User: My target is a rhodanese-related sulfurtransferase from Cytophagales, and I have a 75-residue minibinder for it.

Target: MKKLLLFCALCWLTLLQACGQSTDRAYVLMLEGLYQKTVPTIDPLELRTALTFDAVKPLLIDTRQREEYEVSHLKGARFMDYETFDVDALQEVPKDTPIVVYCSVGYRSERVGELLKAAGFTKVRNLYGGLFEWVNRGYAVHNSQGRTNKVHAYSKTWGVWLQKGEKVYGKE

Starting binder: MSRETRELVERTIAVARRRGLPERLFEASVRLLERMGEAPPSSRLGQIIQKAIEGDDGAELLATYVLIKTREAMQ

Predicted structure:
């Protein structure tokens, strides 16, 4: 009786840890069909590790719309709208600077990453699964008022891929 | 090495073991981790250890850090 209860608790704990450490299988399949794989990816755990421990932190570029950025974003991210992206805004940035681009799921940011690579940036990576996967992992997002649980979900259709946080579908 | 640091190192080894790494990469990662645990607290490596102690998932992050650095050093 006591040994069986311990086994059940241990199994439950390991299942919870596995769910918190890996990307949902359906989302992986969707991203596999979505990404053209023109820009190497960085896993959210690896990015969080670098942001926590590395002396030289990557430049974070949020490639969403301003309304999305204002709801919440990665702490310290520079806003550069995908639709109006101009690489000349980065002319003062050394070409070997580590750069991580992101958007909601990684599509728009893959396009921006392509432009950065074409402009000669040599250390460009796309956040795997975008801000949605970052939040699904339980990682923090911020806005001008500090840490928040709110995440702009883009649309009802795309928002199905956001499993955690408080979904926002407009500027609030 | 302090008790807190030793407990962190042991938790981090357990995390790395669960990842199923190739044996040589795992052993090299453990050696780096142990060197970090013996580093002076004021050093860069010691500061990383202290930051990992303070975090809720510090062992997970530290295992990832040592794996990345070990892989880079082996290339």
């Amino acid at each position: 009786m006591k040994k069986l209860l311990l086994f059940c608790a241990l199994c439950w704990l390991t299942l919870l840890q596995a769910c918190g450490q890996s990307t949902d299988r359906a989302y992986v399949l969707m991203l596999e069909g979505l990404y053209q794989k023109t820009v190497p990816t960085i896993d959210p755990l690896e990015l969080r590790t670098a942001l926590t421990f590395d002396a030289v932190k990557p430049l974070l570029i949020d490639t969403r719309q301003r309304e999305e950025y204002e709801v919440s974003h990665l702490k310290g991210a520079r806003f550069m709208d995908y639709e109006t992206f101009d690489v000349d805004a980065l002319q003062e940035v050394p070409k070997d600077t580590p750069i991580v681009v992101y958007c909601s799921v990684g599509y728009r940011s893959e396009r921006v990453g392509e432009l950065l690579k074409a402009a000669g940036f040599t250390k460009v990576r796309n956040l795997y699964g975008g801000l949605f996967e970052w939040v699904n992992r339980g990682y923090a997002v911020h806005n001008s008022q500090g840490r928040t649980n709110k995440v702009h979900a883009y649309s009802k259709t795309w928002g199905v891929w956001l499993q955690k946080g408080e979904k926002v579908y407009g500027k609030e | 090495m302090s008790r807190e640091t030793r407990e962190l190192v042991e938790r981090t080894i357990a995390v790395a073991r669960r990842r199923g790494l190739p044996e040589r990469l795992f052993e090299a990662s453990v050696r780096l981790l142990e060197r970090m645990g013996e580093a002076p607290p004021s050093s860069r490596l010691g500061q990383i250890i202290q930051k990992a102690i303070e975090g809720d998932d510090g062992a997970e992050l530290l295992a990832t850090y040592v794996l990345i650095k070990t892989r880079e050093a082996m290339q």

Where does the binder sit?

Reply: It lies against a target helix that includes Leu45, Glu46, Arg48, Thr49, Thr52 and Phe53, followed by a loop holding Asp54 and Ala55. The binder faces this site with helices 3 and 4. All structures and effects on binding here are computed, so they are presumably reasonable guesses rather than measurements. Each variant is compared with the reference, the best design up to that point.

User: Binder Leu62, in helix 4, grazes target Phe53. What does Leu62→Ile do?

Reply: It is predicted to diminish binding sharply, and the variant cannot be placed on the target with confidence. Isoleucine branches next to the backbone and may fit the helix less well, but so slight a contact does not explain the size of the loss.

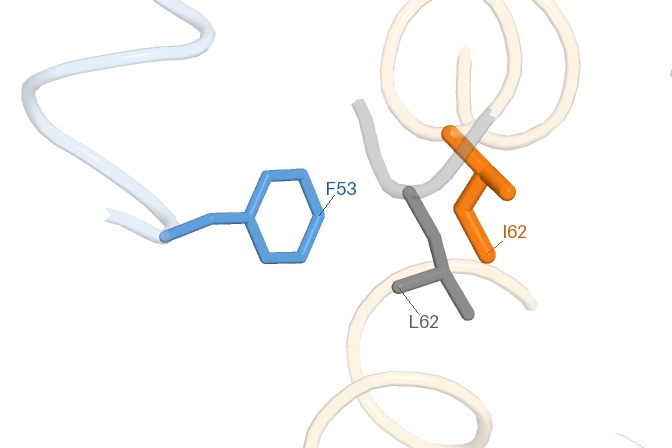
Binder Leu62→Ile beside target Phe53, with the old side chain gray, the new one orange and the target blue. Each close-up shows one of several predicted models, with close polar atoms joined by dashes; the text follows the consensus of the predictions, so the two can differ.

User: In binder helix 3, Arg44 brushes target Phe53, Asp54 and Ala55, while Lys51 rests against target Thr52 and Phe53. How does Arg44→Met/Lys51→Ser fare?

Reply: It ranks far worse, with no reliable binding arrangement. Serine is probably too short to cover the surface that lysine's long carbon chain reaches, though either substitution could be responsible.

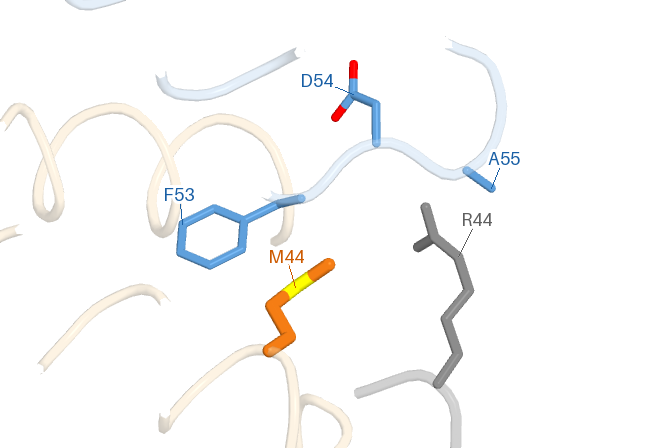
Binder Arg44→Met, overlaid on the reference pose, with target Phe53, Asp54 and Ala55.

User: Binder Ala52 in helix 3 touches target Phe53, and binder Thr64 in helix 4 touches target Thr49. What about Ala52→Ser/Thr64→Trp?

Reply: Predicted binding diminishes greatly, and the binder's position becomes uncertain. Serine may bring an unwelcome hydroxyl to the aromatic ring, or tryptophan may be too bulky to fit against the target helix.

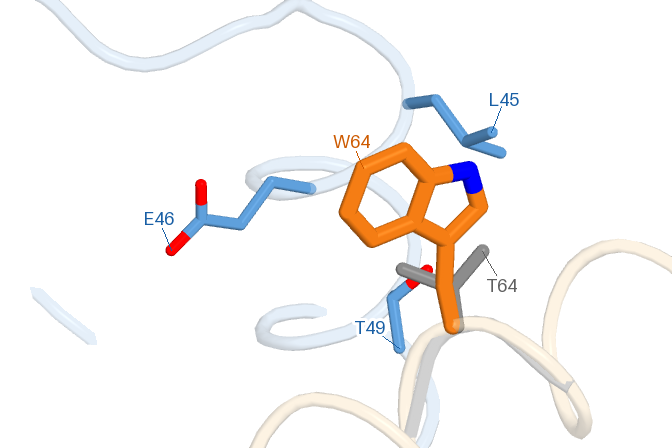
Binder Thr64→Trp, overlaid on the reference pose, with target Leu45, Glu46 and Thr49.

User: And Arg18→Leu? That arginine, in binder helix 1, has no lasting contact with the target.

Reply: This variant ranks much worse and yields no trustworthy complex. The contacts offer no explanation, although an effect on the binder's own fold is possible.

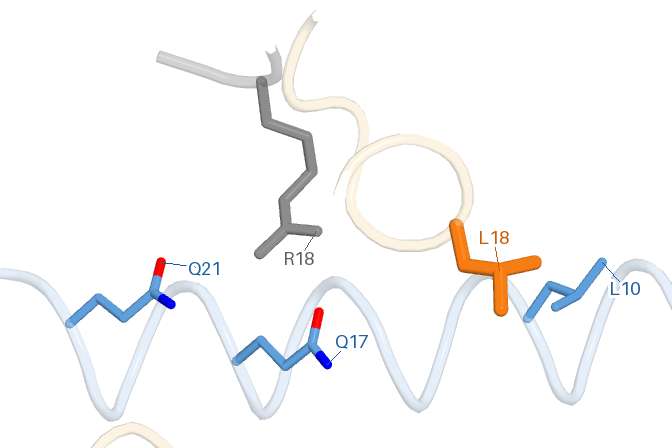
Binder Arg18→Leu, overlaid on the reference pose, with target Leu10, Gln17 and Gln21.

User: Asp57, in a binder loop, forms a salt bridge with target Arg48. Binder Tyr65, in helix 4, lies against target Thr49 and Phe53. What happens with Asp57→Trp/Tyr65→Trp?

Reply: The pair is predicted to diminish binding severely, leaving the new contacts uncertain. Tryptophan has no charge to sustain the salt bridge, and its larger ring system may not fit where tyrosine does. The two effects cannot be separated here.

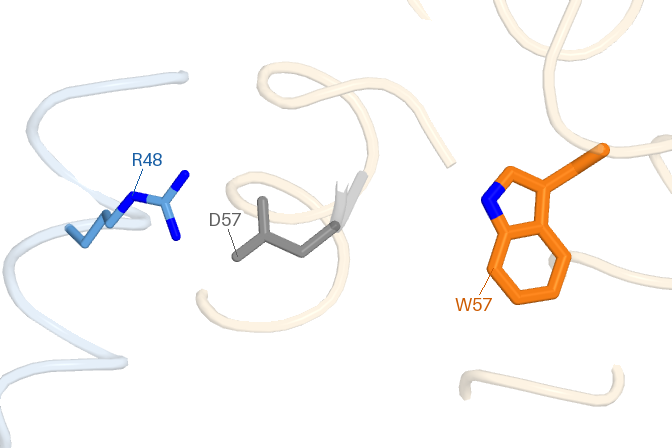
Binder Asp57→Trp, overlaid on the reference pose, with target Arg48.

User: Binder Leu61, in helix 4, nestles among target Arg48, Thr52 and Phe53. How does Leu61→Phe compare?

Reply: It ranks far worse, and no convincing placement emerges. Both side chains are hydrophobic, so shape is the likely problem: a rigid, flat ring may not fit a space that suits leucine.

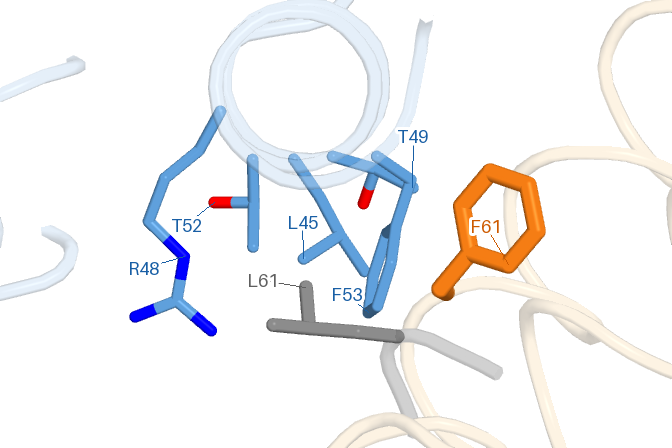
Binder Leu61→Phe with target Leu45, Arg48, Thr49, Thr52 and Phe53.

User: What about Arg44→Glu/Ile48→Arg in binder helix 3? Arg44 skims target Phe53 and the loop after it, and Ile48 presses on that phenylalanine.

Reply: Binding is expected to diminish steeply, and the binder has no well-defined position. Replacing isoleucine with a charged residue plausibly spoils the hydrophobic cover on target Phe53, while glutamate could repel target Asp54. Either or both may matter.

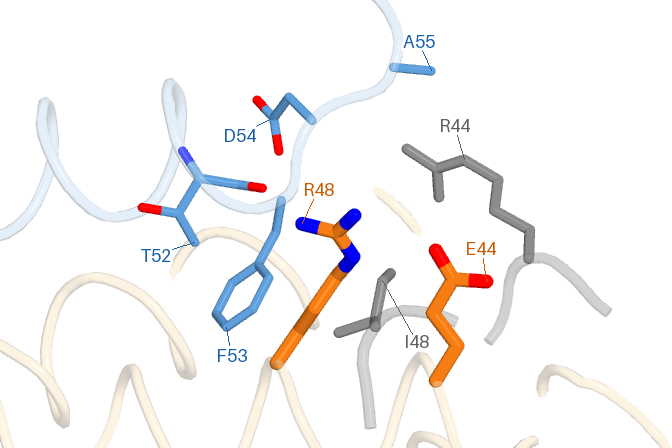
Binder Arg44→Glu/Ile48→Arg, overlaid on the reference pose, with target Thr52, Phe53, Asp54 and Ala55.

User: Binder Glu60, in helix 4, only just reaches target Gln21. What does Glu60→Leu give?

Reply: A much worse ranking, without a dependable pose, so the starting design is still the reference. That faint contact hardly explains the result. Perhaps a polar side chain suits this edge of the interface better.

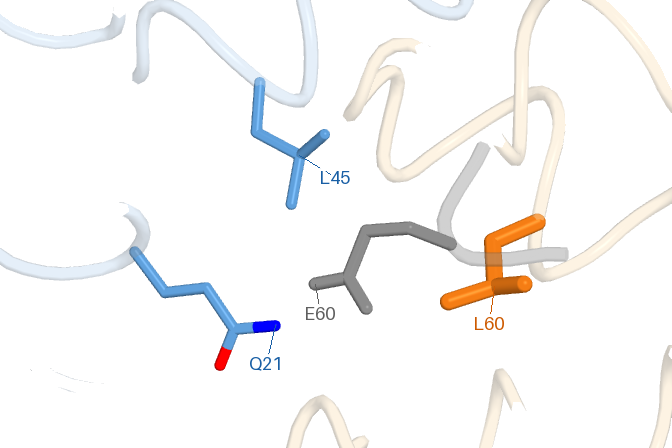
Binder Glu60→Leu, overlaid on the reference pose, with target Gln21 and Leu45.

User: Binder Ile68, also in helix 4, leans on target Glu46. What does Ile68→Arg do?

Reply: It is predicted to boost binding, and this variant becomes the reference. Arg68 forms a salt bridge with target Asp54, while binder Thr64 gains contact with target Glu46. A long, positively charged side chain probably suits this acidic neighborhood better than a hydrophobic one.

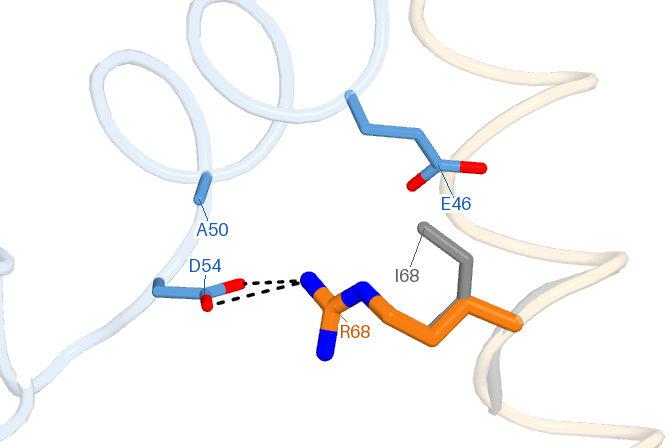
Binder Ile68→Arg with target Glu46, Ala50 and Asp54.

User: The binder's Glu38 in helix 2 and its own Leu45 in helix 3 make no consistent target contact. How does Glu38→Asn/Leu45→Ala fare?

Reply: It ranks better, so both substitutions join Arg68 in the reference. Neither new residue engages the target steadily, which leaves the gain unexplained by contacts. One or both may subtly change how the binder's helices settle together.

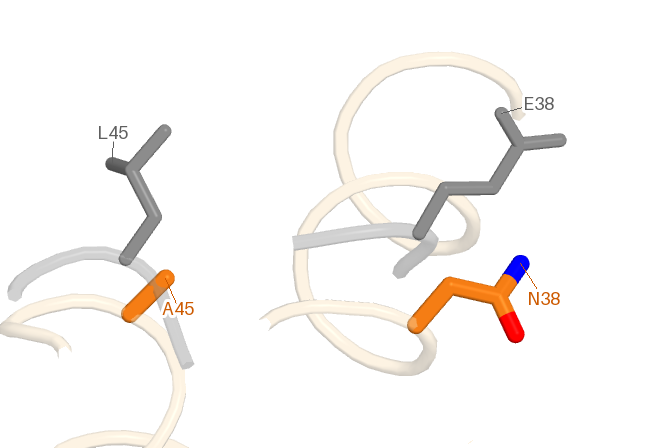
Binder Glu38→Asn/Leu45→Ala, with no target residue close enough to draw.

User: Suppose the binder takes Ala52→Gln/Leu61→Phe. Both original residues touch target Phe53, and Leu61 also meets target Arg48 and Thr52.

Reply: That is predicted to diminish binding heavily, with no credible docked arrangement. Phenylalanine alone has a similar effect in the starting design, so it may be enough to explain this. Glutamine could add crowding, but its share is unknown.

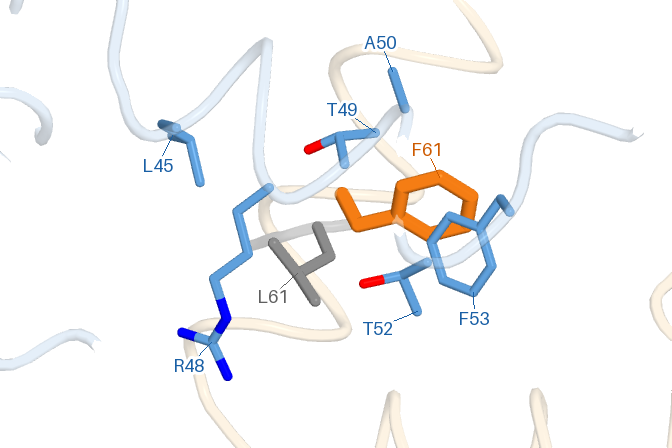
Binder Leu61→Phe, overlaid on the reference pose, with target residues including Arg48, Thr49, Thr52 and Phe53.

User: Arg19, in binder helix 1, lightly touches target Leu45. What about Arg19→Pro?

Reply: The ranking is essentially unchanged, and the reference keeps arginine. Proline makes no regular target contact, suggesting that the original touch contributes little. Proline often disrupts helices, but it seems tolerated at this spot.

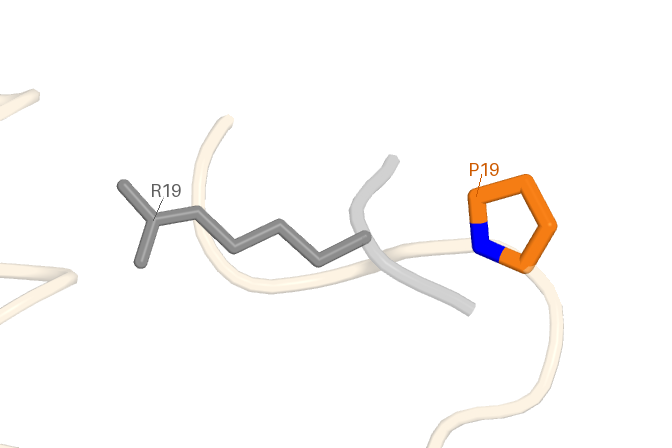
Binder Arg19→Pro, with the reference binder overlaid on the new pose and no target residue near enough to draw.

User: In the current reference, binder Arg44 hydrogen-bonds to the backbone of target Phe53 and sits near the similarly charged target Lys57. Binder Thr64 contacts target Leu45, Glu46 and Thr49. What does Arg44→Glu/Thr64→His do?

Reply: It ranks far worse. His64 keeps the same target neighbors and binder Leu62 settles against target Phe53, but Glu44 loses the hydrogen bond and merely grazes target Ala55. Glutamate's side chain cannot donate to a backbone carbonyl as arginine's can, which may outweigh any relief of charge repulsion. Histidine could also contribute to the loss.

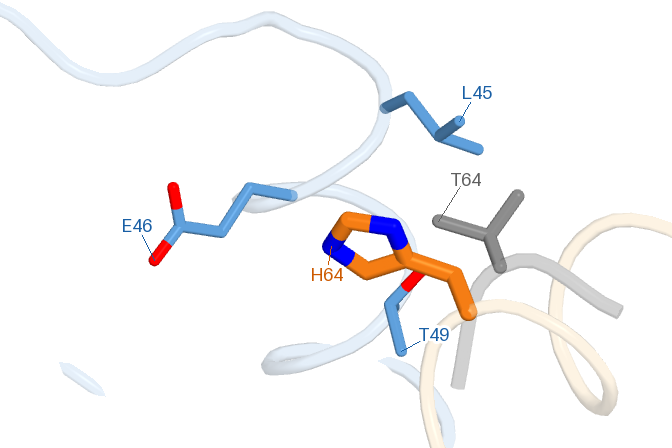
Binder Thr64→His with target Leu45, Glu46 and Thr49.

User: And Ile48→Leu, where binder helix 3 meets target Phe53?

Reply: Predicted binding diminishes greatly. Leu48 still lies against target Phe53, and binder Leu62 now does too, so the contacts alone do not account for it. The position may depend on isoleucine's exact shape as well as its hydrophobicity.

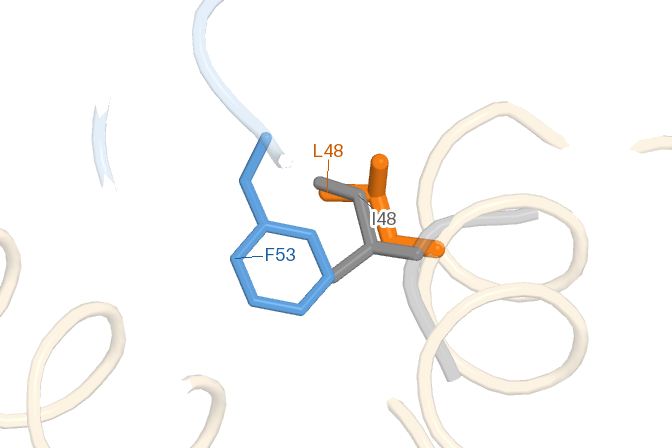
Binder Ile48→Leu with target Phe53.

User: Gly55, in a binder loop, has no persistent target contact. How does Gly55→Leu compare?

Reply: This variant ranks better and is carried forward as the reference. Leu55 makes light contact with target Arg48 and Thr52. It may extend the nonpolar cover at the rim of the interface, or make the loop less flexible than glycine does.

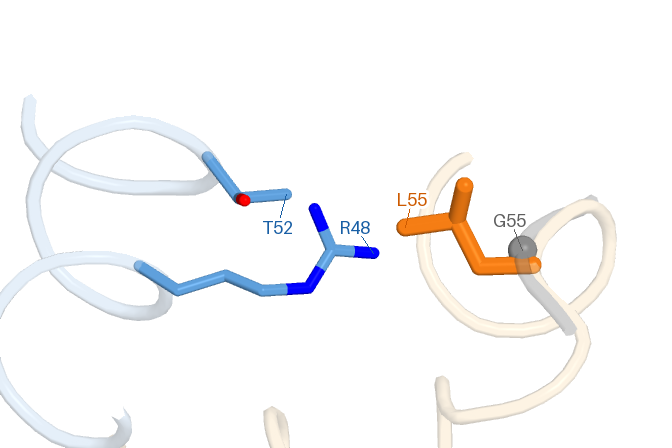
Binder Gly55→Leu with target Arg48 and Thr52, the reference binder overlaid on the new pose.

User: Binder Leu62 has only a glancing contact with target Phe53 in this reference. What happens with Leu62→Val?

Reply: Predicted binding stays about level, so leucine remains. Val62 sits more fully against target Phe53, and binder Leu61 gains contact with target Thr49, with no evident benefit. Valine branches next to the backbone just as isoleucine does, so branching alone cannot explain the Leu62→Ile result. This reference may simply be more tolerant than the starting design.

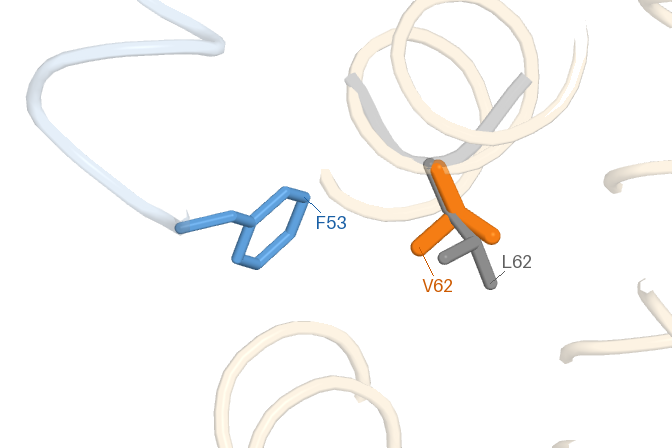
Binder Leu62→Val with target Phe53.

User: What about Glu23→Pro in binder helix 2, where glutamate has no stable target contact?

Reply: It ranks about the same and is not kept. Proline does not engage the target either. The position probably lies near the start of the helix, where proline is most easily accommodated.

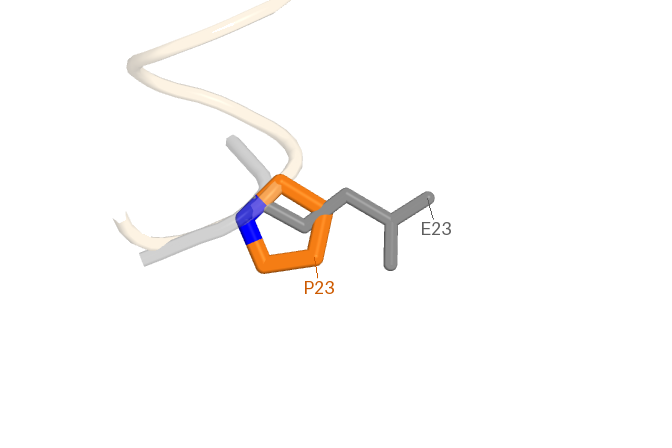
Binder Glu23→Pro, with no target residue within drawing range.

User: Binder Glu34 in helix 2 and Leu67 in helix 4 also lack sustained target contacts. How does Glu34→Tyr/Leu67→Val fare?

Reply: There is little change in rank, and the reference stands. Neither replacement finds a steady partner on the target, which may be why the pair matters so little.

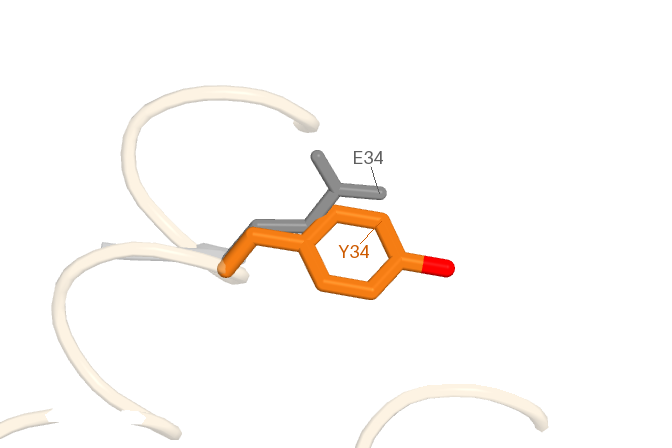
Binder Glu34→Tyr, with no target residue close enough to show.

User: Which design is best overall?

Reply: The one carrying Glu38→Asn/Leu45→Ala/Gly55→Leu/Ile68→Arg. It ranks far better than the start, and its interface is predicted with confidence.

Final binder: MSRETRELVERTIAVARRRGLPERLFEASVRLLERMGNAPPSSRAGQIIQKAIELDDGAELLATYVLRKTREAMQ

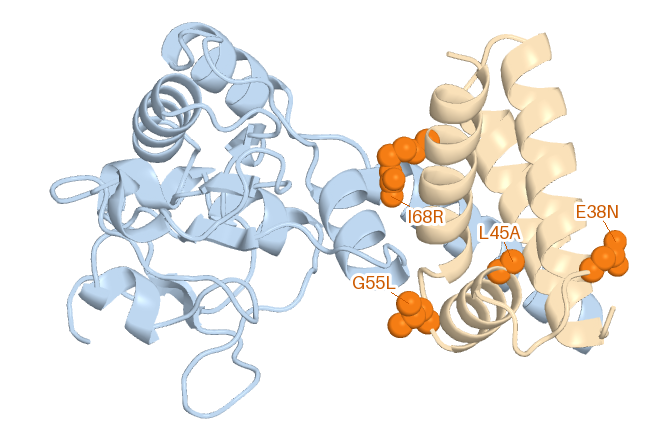
The whole final complex, with the target pale blue, the binder pale orange and side chains that differ from the start as orange spheres.

User: What does this target want from a binder?

Reply: The predictions favor a closely fitted nonpolar surface around target Phe53, supplied by binder Ile48, Ala52, Leu61, Tyr65 and probably the carbon chain of Lys51. Binder Thr64 continues the interface across target Leu45, Glu46 and Thr49, and binder Glu60 also rests on that leucine.

Around this core, they favor complementary polar groups: binder Asp57 paired with target Arg48, binder Arg68 paired with target Asp54, and binder Arg44 hydrogen-bonded to the backbone of target Phe53 and Asp54. Leucine at binder position 55 is favored at the rim, as is the binder's Asn38 and Ala45 pair outside the contact surface.

They argue against reshaping the binder's core contacts, even with hydrophobic residues such as leucine at 48 or phenylalanine at 61, and against leucine in place of binder Arg18 or Glu60. Replacing binder Arg44, Lys51, Ala52, Asp57 or Tyr65, or enlarging Thr64, also looks unfavorable, though that evidence comes only from paired substitutions.